Nanobody mutations against a zinc finger CHC2-type domain-containing protein

Target sequence: MRAYQFMEHNILVTISEYLNLTKRKKNYFGLCPFHYDKTPSFAVYPDRNMFHCFGCGAEGDSNDFIEKLCLLAWVRLRHTA

Starting nanobody (both chains are numbered sequentially): EVQLVESGGGLVQPGGSLRLSCAASGFTSSIYLMAWFRQAPGKEREGVSGINILLGTTYYADSVKGRFTISSDNAKNTVYLQMNSLRPEDTAVYYCARIDIPGNDGSGIGLRNYWGKGTLVTVSS

A model of the two together, with the target as the first chain:
Amino acid sequence: MRAYQFMEHNILVTISEYLNLTKRKKNYFGLCPFHYDKTPSFAVYPDRNMFHCFGCGAEGDSNDFIEKLCLLAWVRLRHTA
Amino acid sequence: EVQLVESGGGLVQPGGSLRLSCAASGFTSSIYLMAWFRQAPGKEREGVSGINILLGTTYYADSVKGRFTISSDNAKNTVYLQMNSLRPEDTAVYYCARIDIPGNDGSGIGLRNYWGKGTLVTVSS
Repeated sequence: MRAYQFMEHNILVTISEYLNLTKRKKNYFGLCPFHYDKTPSFAVYPDRNMFHCFGCGAEGDSNDFIEKLCLLAWVRLRHTA
Repeated sequence: EVQLVESGGGLVQPGGSLRLSCAASGFTSSIYLMAWFRQAPGKEREGVSGINILLGTTYYADSVKGRFTISSDNAKNTVYLQMNSLRPEDTAVYYCARIDIPGNDGSGIGLRNYWGKGTLVTVSS
């Protein structure tokens, strides 16, 4: 098992490259990147290796996060570049 | 310093093929979308195809599905656009783009776009 593959699946390491997160007890919270929100409704659960947004319902593992970001980028830019 | 260098444009007959290349350098982010955009005279620039460099997922505009194929060679930091069955309406300046997502923005996901200078593709008899 390769160390870089472990880092690819580590949700906290992956998401922290893109979002400012605030630790509250064992979990982390920030602003959701997939919908507009002024409230830090985006939760990261390191012990479950997953995220969940209480505002829009987006959830998954680190690969799901990356795929959602890339899809968002493509959708936003394909007609308004 | 960030650089995108396109090549492969030219004049081709309808039904012909071209392969565009884009070599990228100077980037430090590990997750990004590479994409091809095009702009025809009098039209807005539009997305043609994109690829998630990390996971390999590909995206296509409906107008090019089945005719164009995007691929990457990550060892060379290069993406390719294979354009088959070309039509006169594919005539445009084609731009390579890299879309970086700035880390720890705090305000949601900001997108930073880097553009090449473009390569002209003309499809005409």

Every structure and binding effect described here is a computational prediction, not a measurement.

Step 1. Mutating isoleucine 109 to leucine in the binder's CDR3 leaves predicted binding about as it is. Ile109 rests against the target's Pro33 and Leu69. Leucine keeps Leu69 but lets go of Pro33, while the binder's Ile101 picks up target Cys70. The two side chains are equally large and similarly hydrophobic, so this looks like an even trade. The starting design remains the parent.

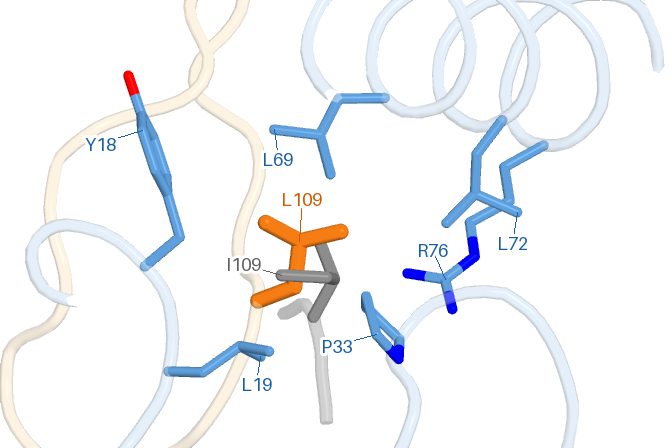
Isoleucine 109 to leucine near target Pro33 and Leu69, with the old side chain gray, the new one orange and target residues blue. These views use one predicted model apiece and draw its polar contacts as dashes; a bond that most other predictions lack is treated as absent in the text.

Step 2. With isoleucine 31 to phenylalanine in CDR1 and isoleucine 101 to aspartate in CDR3, the variant is predicted to bind about as strongly as the parent. Ile31 lies against target Tyr18 and Ile66, whereas the larger ring reaches Tyr18, Leu69, Cys70 and Ala73. Ile101 touches target Tyr18 and Leu69, but the charged aspartate finds no lasting partner. The ring may compensate by taking over that hydrophobic patch, though the whole binder also shifts, which blurs the comparison. Neither mutation is kept.

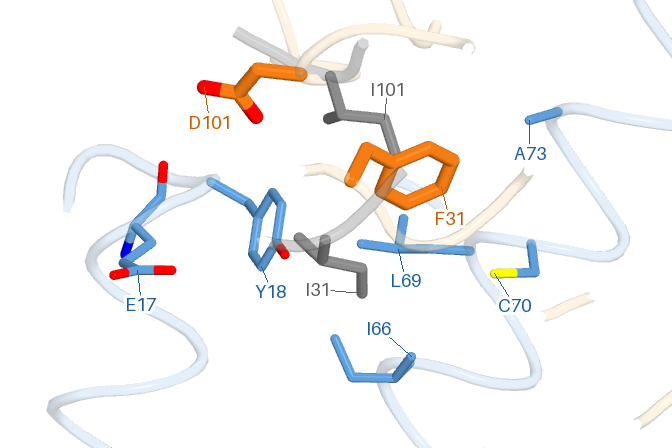
Isoleucine 31 to phenylalanine and isoleucine 101 to aspartate, with target Tyr18, Ile66, Leu69, Cys70 and Ala73.

Step 3. By the model's reckoning, glycine 103 to proline plus glycine 110 to lysine, both in CDR3, makes a stronger binder than the parent. Gly103 only grazes target Glu17 and Tyr18, while proline settles against Glu17. Position 110 has no persistent target contact before or after. Elsewhere, binder Ile101 gains target Cys70 and Ala73 and binder Leu54 gains Phe6, although Leu33 loses Ala73 and Asn104 loses its hydrogen bond to the target's Leu19 backbone. Replacing flexible glycines may help the loop hold its bound shape, but the credit cannot be divided between the two. This variant becomes the parent.

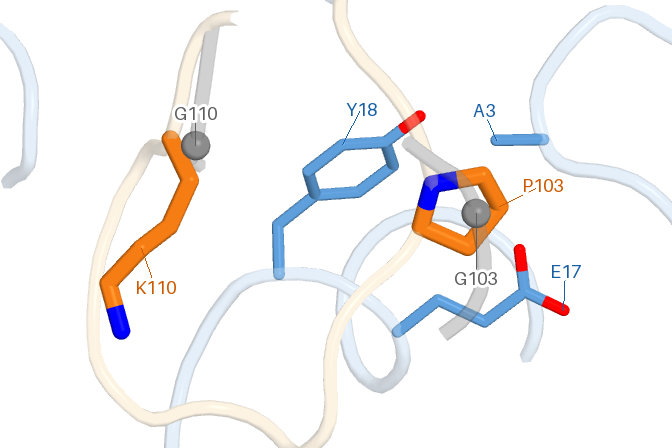
Glycine 103 to proline and glycine 110 to lysine, with target Glu17 and Tyr18 and the old binder overlaid on the new pose.

Step 4. With leucine 55 to isoleucine in CDR2, predicted affinity seems much the same as the parent's. Either side chain sits against Asn63, Ile66 and Glu67 on the target's helix, and the neighboring binder Leu54 loses target Phe6. Moving the branch point of this aliphatic side chain apparently matters little. Leu55 stays.

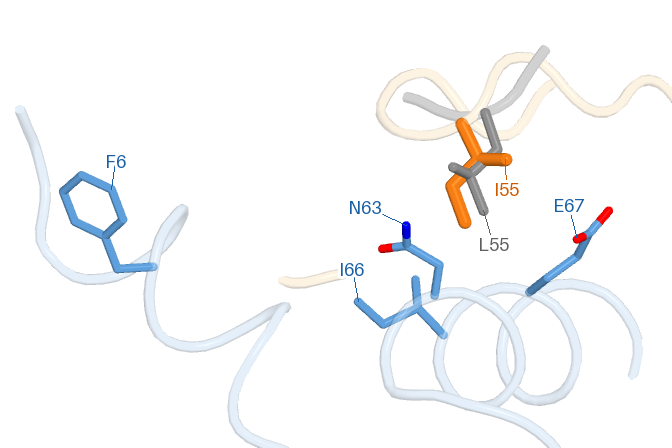
Leucine 55 to isoleucine, with target Phe6, Asn63, Ile66 and Glu67.

Step 5. In this model, glycine 106 to phenylalanine in CDR3 appears to leave the nanobody no better or worse at binding. The glycine backbone hydrogen-bonds to target Asn20. Phenylalanine gives up that bonding and instead lies across target Tyr18, Leu19 and Asn20. The added nonpolar contact plausibly just pays for the polar contact lost, and the parent is unchanged.

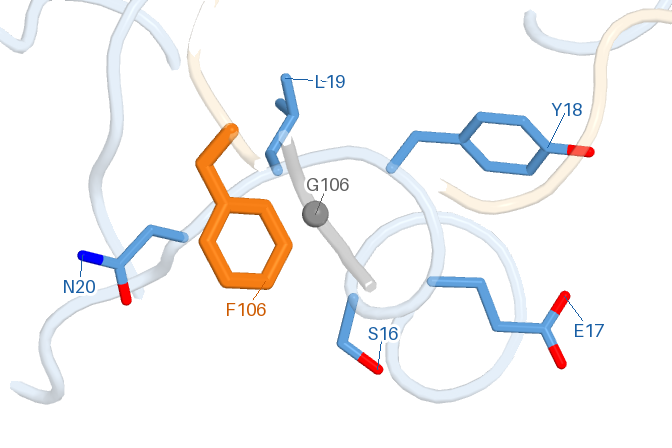
Glycine 106 to phenylalanine beside target Tyr18, Leu19 and Asn20.

Step 6. After leucine 54 to phenylalanine in CDR2 and aspartate 105 to serine in CDR3, predicted binding is essentially unchanged. Position 54 trades target Phe6 for Ala3 and Tyr4. Asp105 only brushes target Asn20, whereas Ser105 hydrogen-bonds to it through its own backbone. The binder's Met34, Asn74 and Asn77 also meet target Met1. Chain ends are often mobile, which may be why these new contacts with the target's N-terminus bring no net gain. Both mutations are dropped.

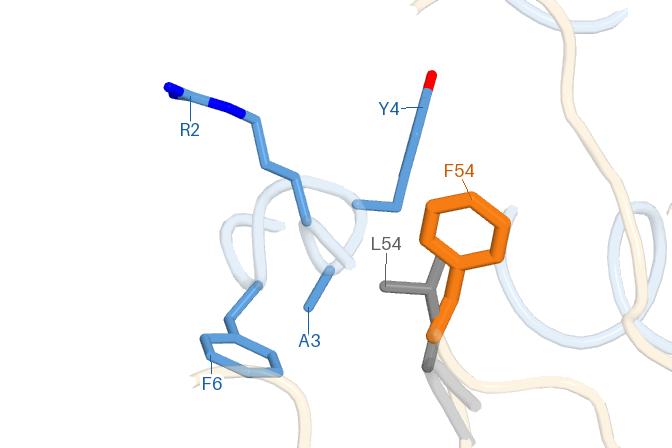
Leucine 54 to phenylalanine, with target Arg2, Ala3, Tyr4 and Phe6.

Step 7. Mutating leucine 111 to phenylalanine in CDR3 leaves computed binding where it is. Leu111 nestles against Ala73, Arg76 and Leu77 of the target's helix, and the ring keeps these and adds Leu72. Binder Asn104 gains contact with target Tyr18, but Ile101 loses target Ala73 and Ile109 loses its backbone hydrogen bond to target Arg76. The site seems to accept a bigger hydrophobic group at some cost to its neighbors. The parent keeps Leu111.

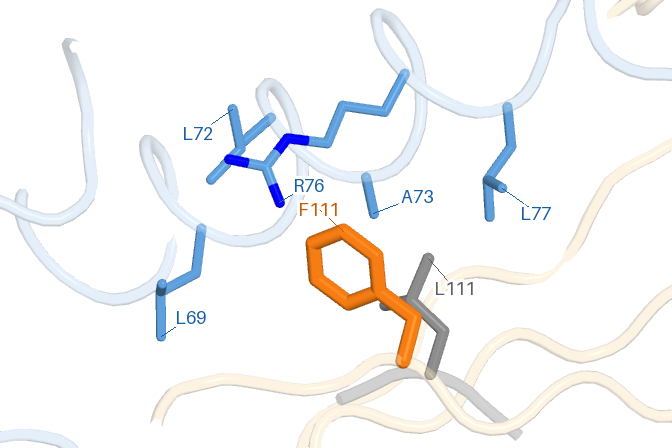
Leucine 111 to phenylalanine against target Leu72, Ala73, Arg76 and Leu77.

Step 8. The variant with tyrosine 59 to methionine in CDR2 is expected to bind about as strongly as the parent. Both residues lean on target Leu71 and Trp74. A long, flexible hydrophobic chain can apparently cover this patch as well as an aromatic ring does. Tyr59 is retained.

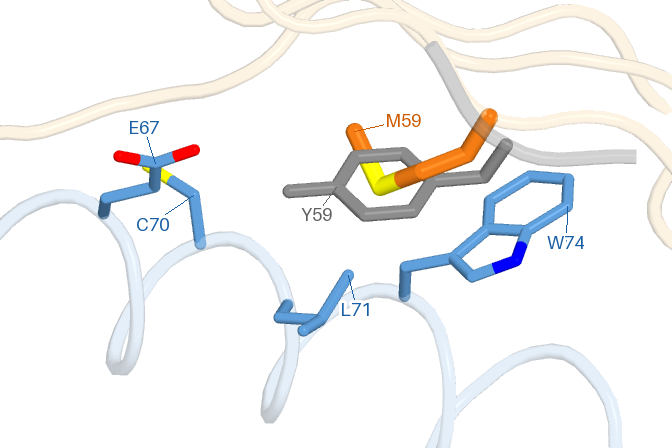
Tyrosine 59 to methionine, with target Leu71 and Trp74.

Step 9. As the model has it, threonine 57 to histidine in CDR2 with proline 102 to isoleucine in CDR3 gives a stronger binder than the parent. Histidine, like threonine, touches and hydrogen-bonds to target Glu67, and position 102 only skims target Tyr18 either way. The differences lie further along CDR3. Ser107 now meets target Tyr36 and hydrogen-bonds to the Asp37 backbone, and Gly108 forms a backbone hydrogen bond with target Cys32. Meanwhile Pro103 loses target Glu17 and Ile109 loses target Leu69. Removing a proline may let CDR3 reach this target loop, and histidine may suit the acidic Glu67, but neither mutation is tested alone. Both go into the new parent.

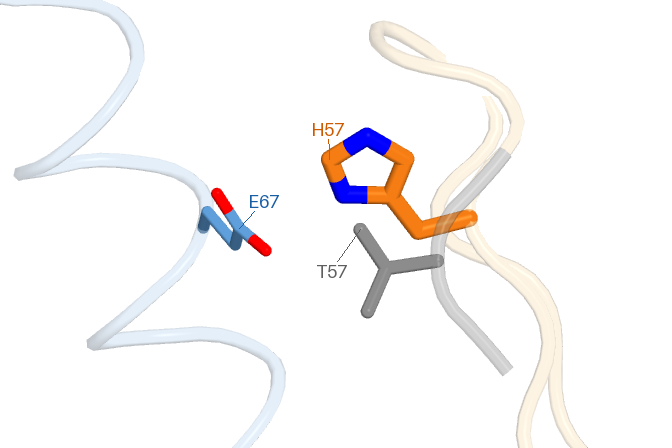
Threonine 57 to histidine beside target Glu67.

Step 10. With leucine 55 to proline in CDR2 and isoleucine 101 to valine in CDR3, modelled affinity is lower than the parent's. Leu55 covers target Asn63, Ile66 and Glu67, but proline loses Ile66 and hardly reaches the other two. The shorter valine keeps target Tyr18 and Leu69 and loses Cys70. Both mutations thin the contact with the helix, and proline also restricts the backbone. Since aspartate at 101 is tolerated alongside Phe31 in step 2, it would be unsafe to blame valine alone. The parent stands.

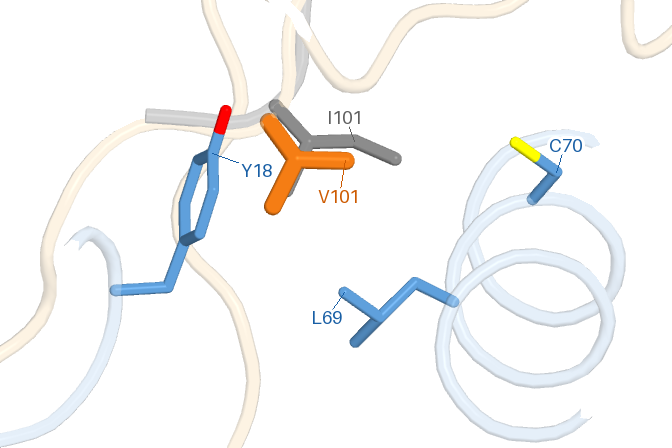
Isoleucine 101 to valine, with target Tyr18, Leu69 and Cys70.

Step 11. In the model, phenylalanine 27 to histidine in CDR1 makes the nanobody neither better nor worse at binding. Neither ring holds a contact with the target, so the extra polarity presumably has little to act on. The mutation is not carried forward.

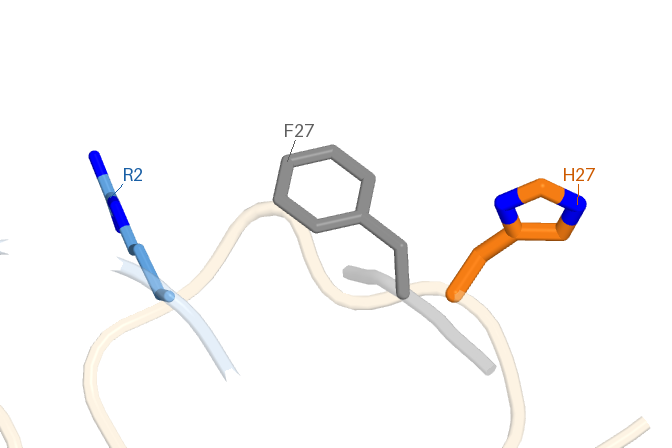
Phenylalanine 27 to histidine, shown with target Arg2.

Step 12. Binding after leucine 54 to alanine in CDR2 is, by prediction, about unchanged. In the current parent Leu54 rests on target Phe6 and Ile66, while alanine makes only glancing contact with Gln5 and Ile66. Removing most of the side chain at no evident cost suggests that its contacts contribute little. Leu54 remains.

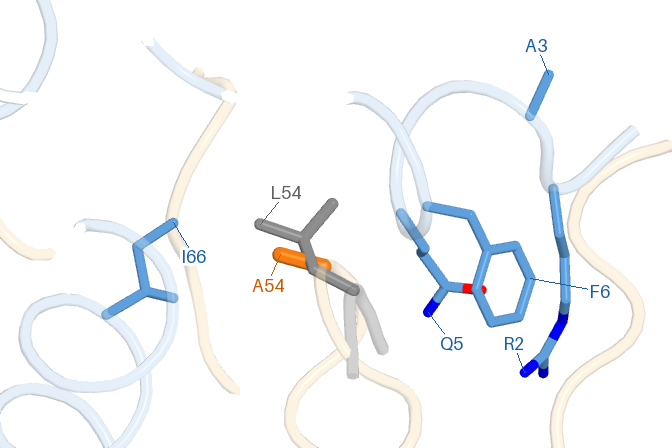
Leucine 54 to alanine, with target Gln5, Phe6 and Ile66.

Step 13. Mutating leucine 54 to isoleucine has no real effect on predicted binding. Isoleucine keeps target Ile66 and exchanges Phe6 for Tyr4. Taken with the phenylalanine and alanine variants, this points to a permissive position whose N-terminal partners on the target are interchangeable. The parent is kept.

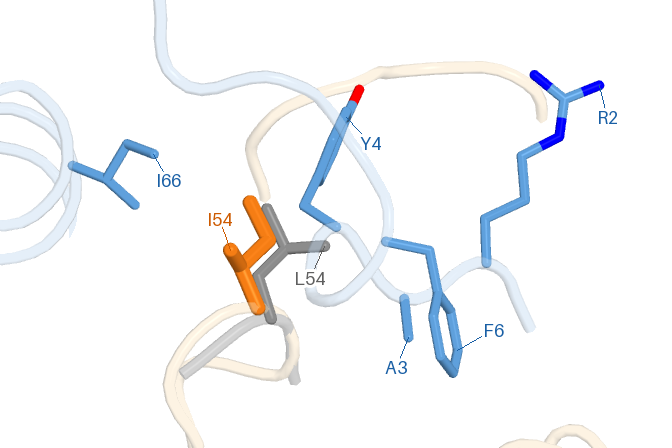
Leucine 54 to isoleucine, with target Tyr4, Phe6 and Ile66.

Step 14. With asparagine 52 to methionine in CDR2 and asparagine 104 to tyrosine in CDR3, the variant is computed to bind less strongly than the parent. Asn52 touches target Cys70, and methionine keeps this and adds Ile66. Asn104 has a backbone-to-backbone hydrogen bond with target Tyr18, which disappears as Tyr104 is left only just in reach of that residue. The bulky ring may disturb the loop, or methionine may fit poorly despite its added contact, and the pair does not tell us which. Both asparagines stay.

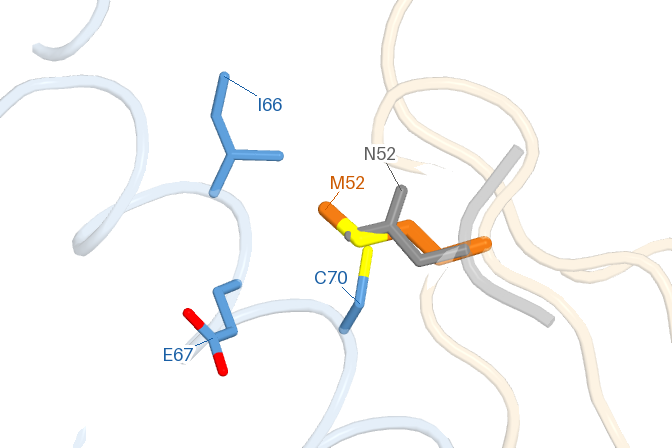
Asparagine 52 to methionine, with target Ile66, Glu67 and Cys70.

Step 15. By the model's estimate, asparagine 113 to leucine in CDR3 gives as good a binder as the parent. Asparagine scarcely meets target Leu77, whereas leucine makes proper hydrophobic contact. The binder's Ile99 and Leu111 already cover that residue in the starting design, so more coverage may add little. The mutation is set aside.

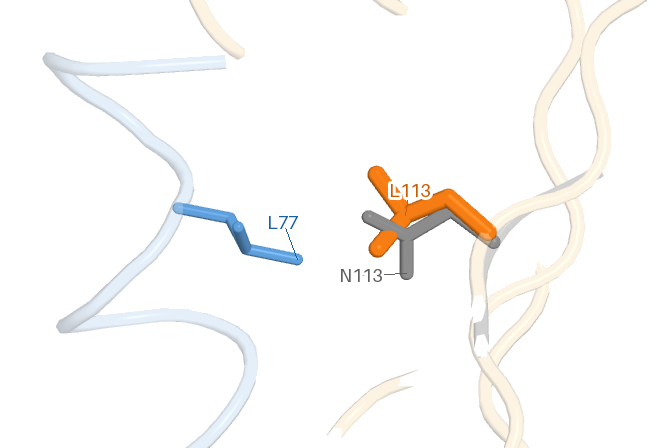
Asparagine 113 to leucine beside target Leu77.

Step 16. With serine 107 to glycine in CDR3, predicted affinity comes out higher than the parent's. Serine contacts target Tyr36 and Asp37 and hydrogen-bonds to the Asp37 backbone. Glycine gives that up and lies lightly along target Leu31, Cys32, His35, Tyr36 and Asp37. Binder Leu33 regains target Ala73, and the contacts around target Tyr18 are reshuffled. Pro103 now touches it and Ile101 swaps side-chain contact for a backbone hydrogen bond, while Ile31 and Asn104 lose their backbone bonds to it. The contacts at 107 do not themselves explain the gain, but glycine's small size and backbone freedom may let CDR3 fit the target loop better. This mutation is kept.

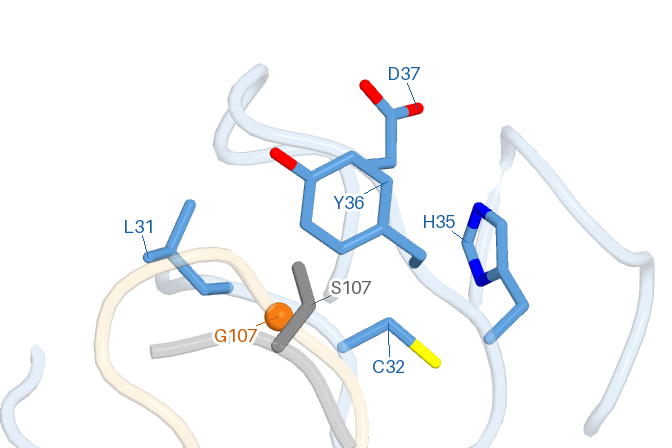
Serine 107 to glycine, with target Leu31, Cys32, His35, Tyr36 and Asp37.

The best design overall is the step 16 variant, which carries His57, Ile102, Pro103, Gly107 and Lys110. It is predicted to bind far better than the starting nanobody, and its modelled interface is a confident one.

Final sequence: EVQLVESGGGLVQPGGSLRLSCAASGFTSSIYLMAWFRQAPGKEREGVSGINILLGHTYYADSVKGRFTISSDNAKNTVYLQMNSLRPEDTAVYYCARIDIIPNDGGGIKLRNYWGKGTLVTVSS

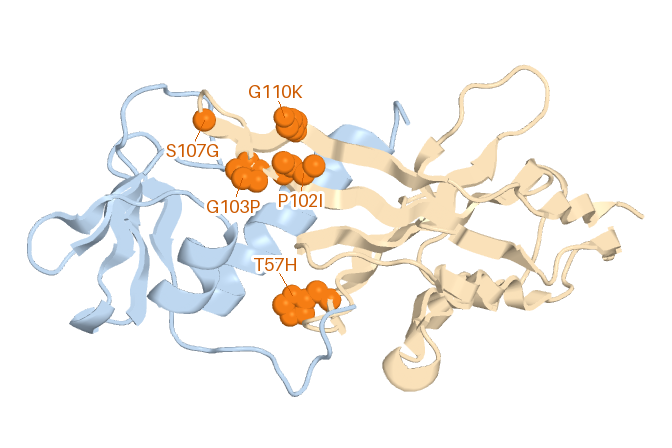
The final complex, with the target pale blue, the binder pale orange and the side chains that differ from the start as orange spheres.

For this target, the predictions favor hydrophobic coverage of the helical stretch from Asn63 to Arg78. Binder Ile31, Leu55 and Ile101 cover the part around Ile66, Leu69 and Cys70. Leu33 and Tyr59 meet Trp74, and Phe37, Ile99 and Leu111 gather around Leu77. Ile109 bridges target Pro33 and the helix. Other hydrophobic side chains are tolerated at 55, 59, 109 and 111, though none tried there improves predicted binding. The target's acidic Glu67 is served by hydrogen-bond donors, here binder Asn52, His57 and Tyr59, and framework Gly47 pairs with the backbone of target Arg78.

The predictions also favor a CDR3 that can use its backbone. In the final model, Pro103 rests on target Tyr18 and Leu19, and Ile101 hydrogen-bonds to Tyr18. Gly106 and Gly108, flanking the small Gly107, bond to the target backbone at Asp37, Cys32 and His35. Every gain involves swapping a glycine or proline in or out of CDR3, which suggests that loop shape matters more than added bulk.

There seems little to gain from varying binder positions 27 or 54, or from chasing the target's N-terminus. The combinations the predictions argue against are proline at 55 with valine at 101, and methionine at 52 with tyrosine at 104.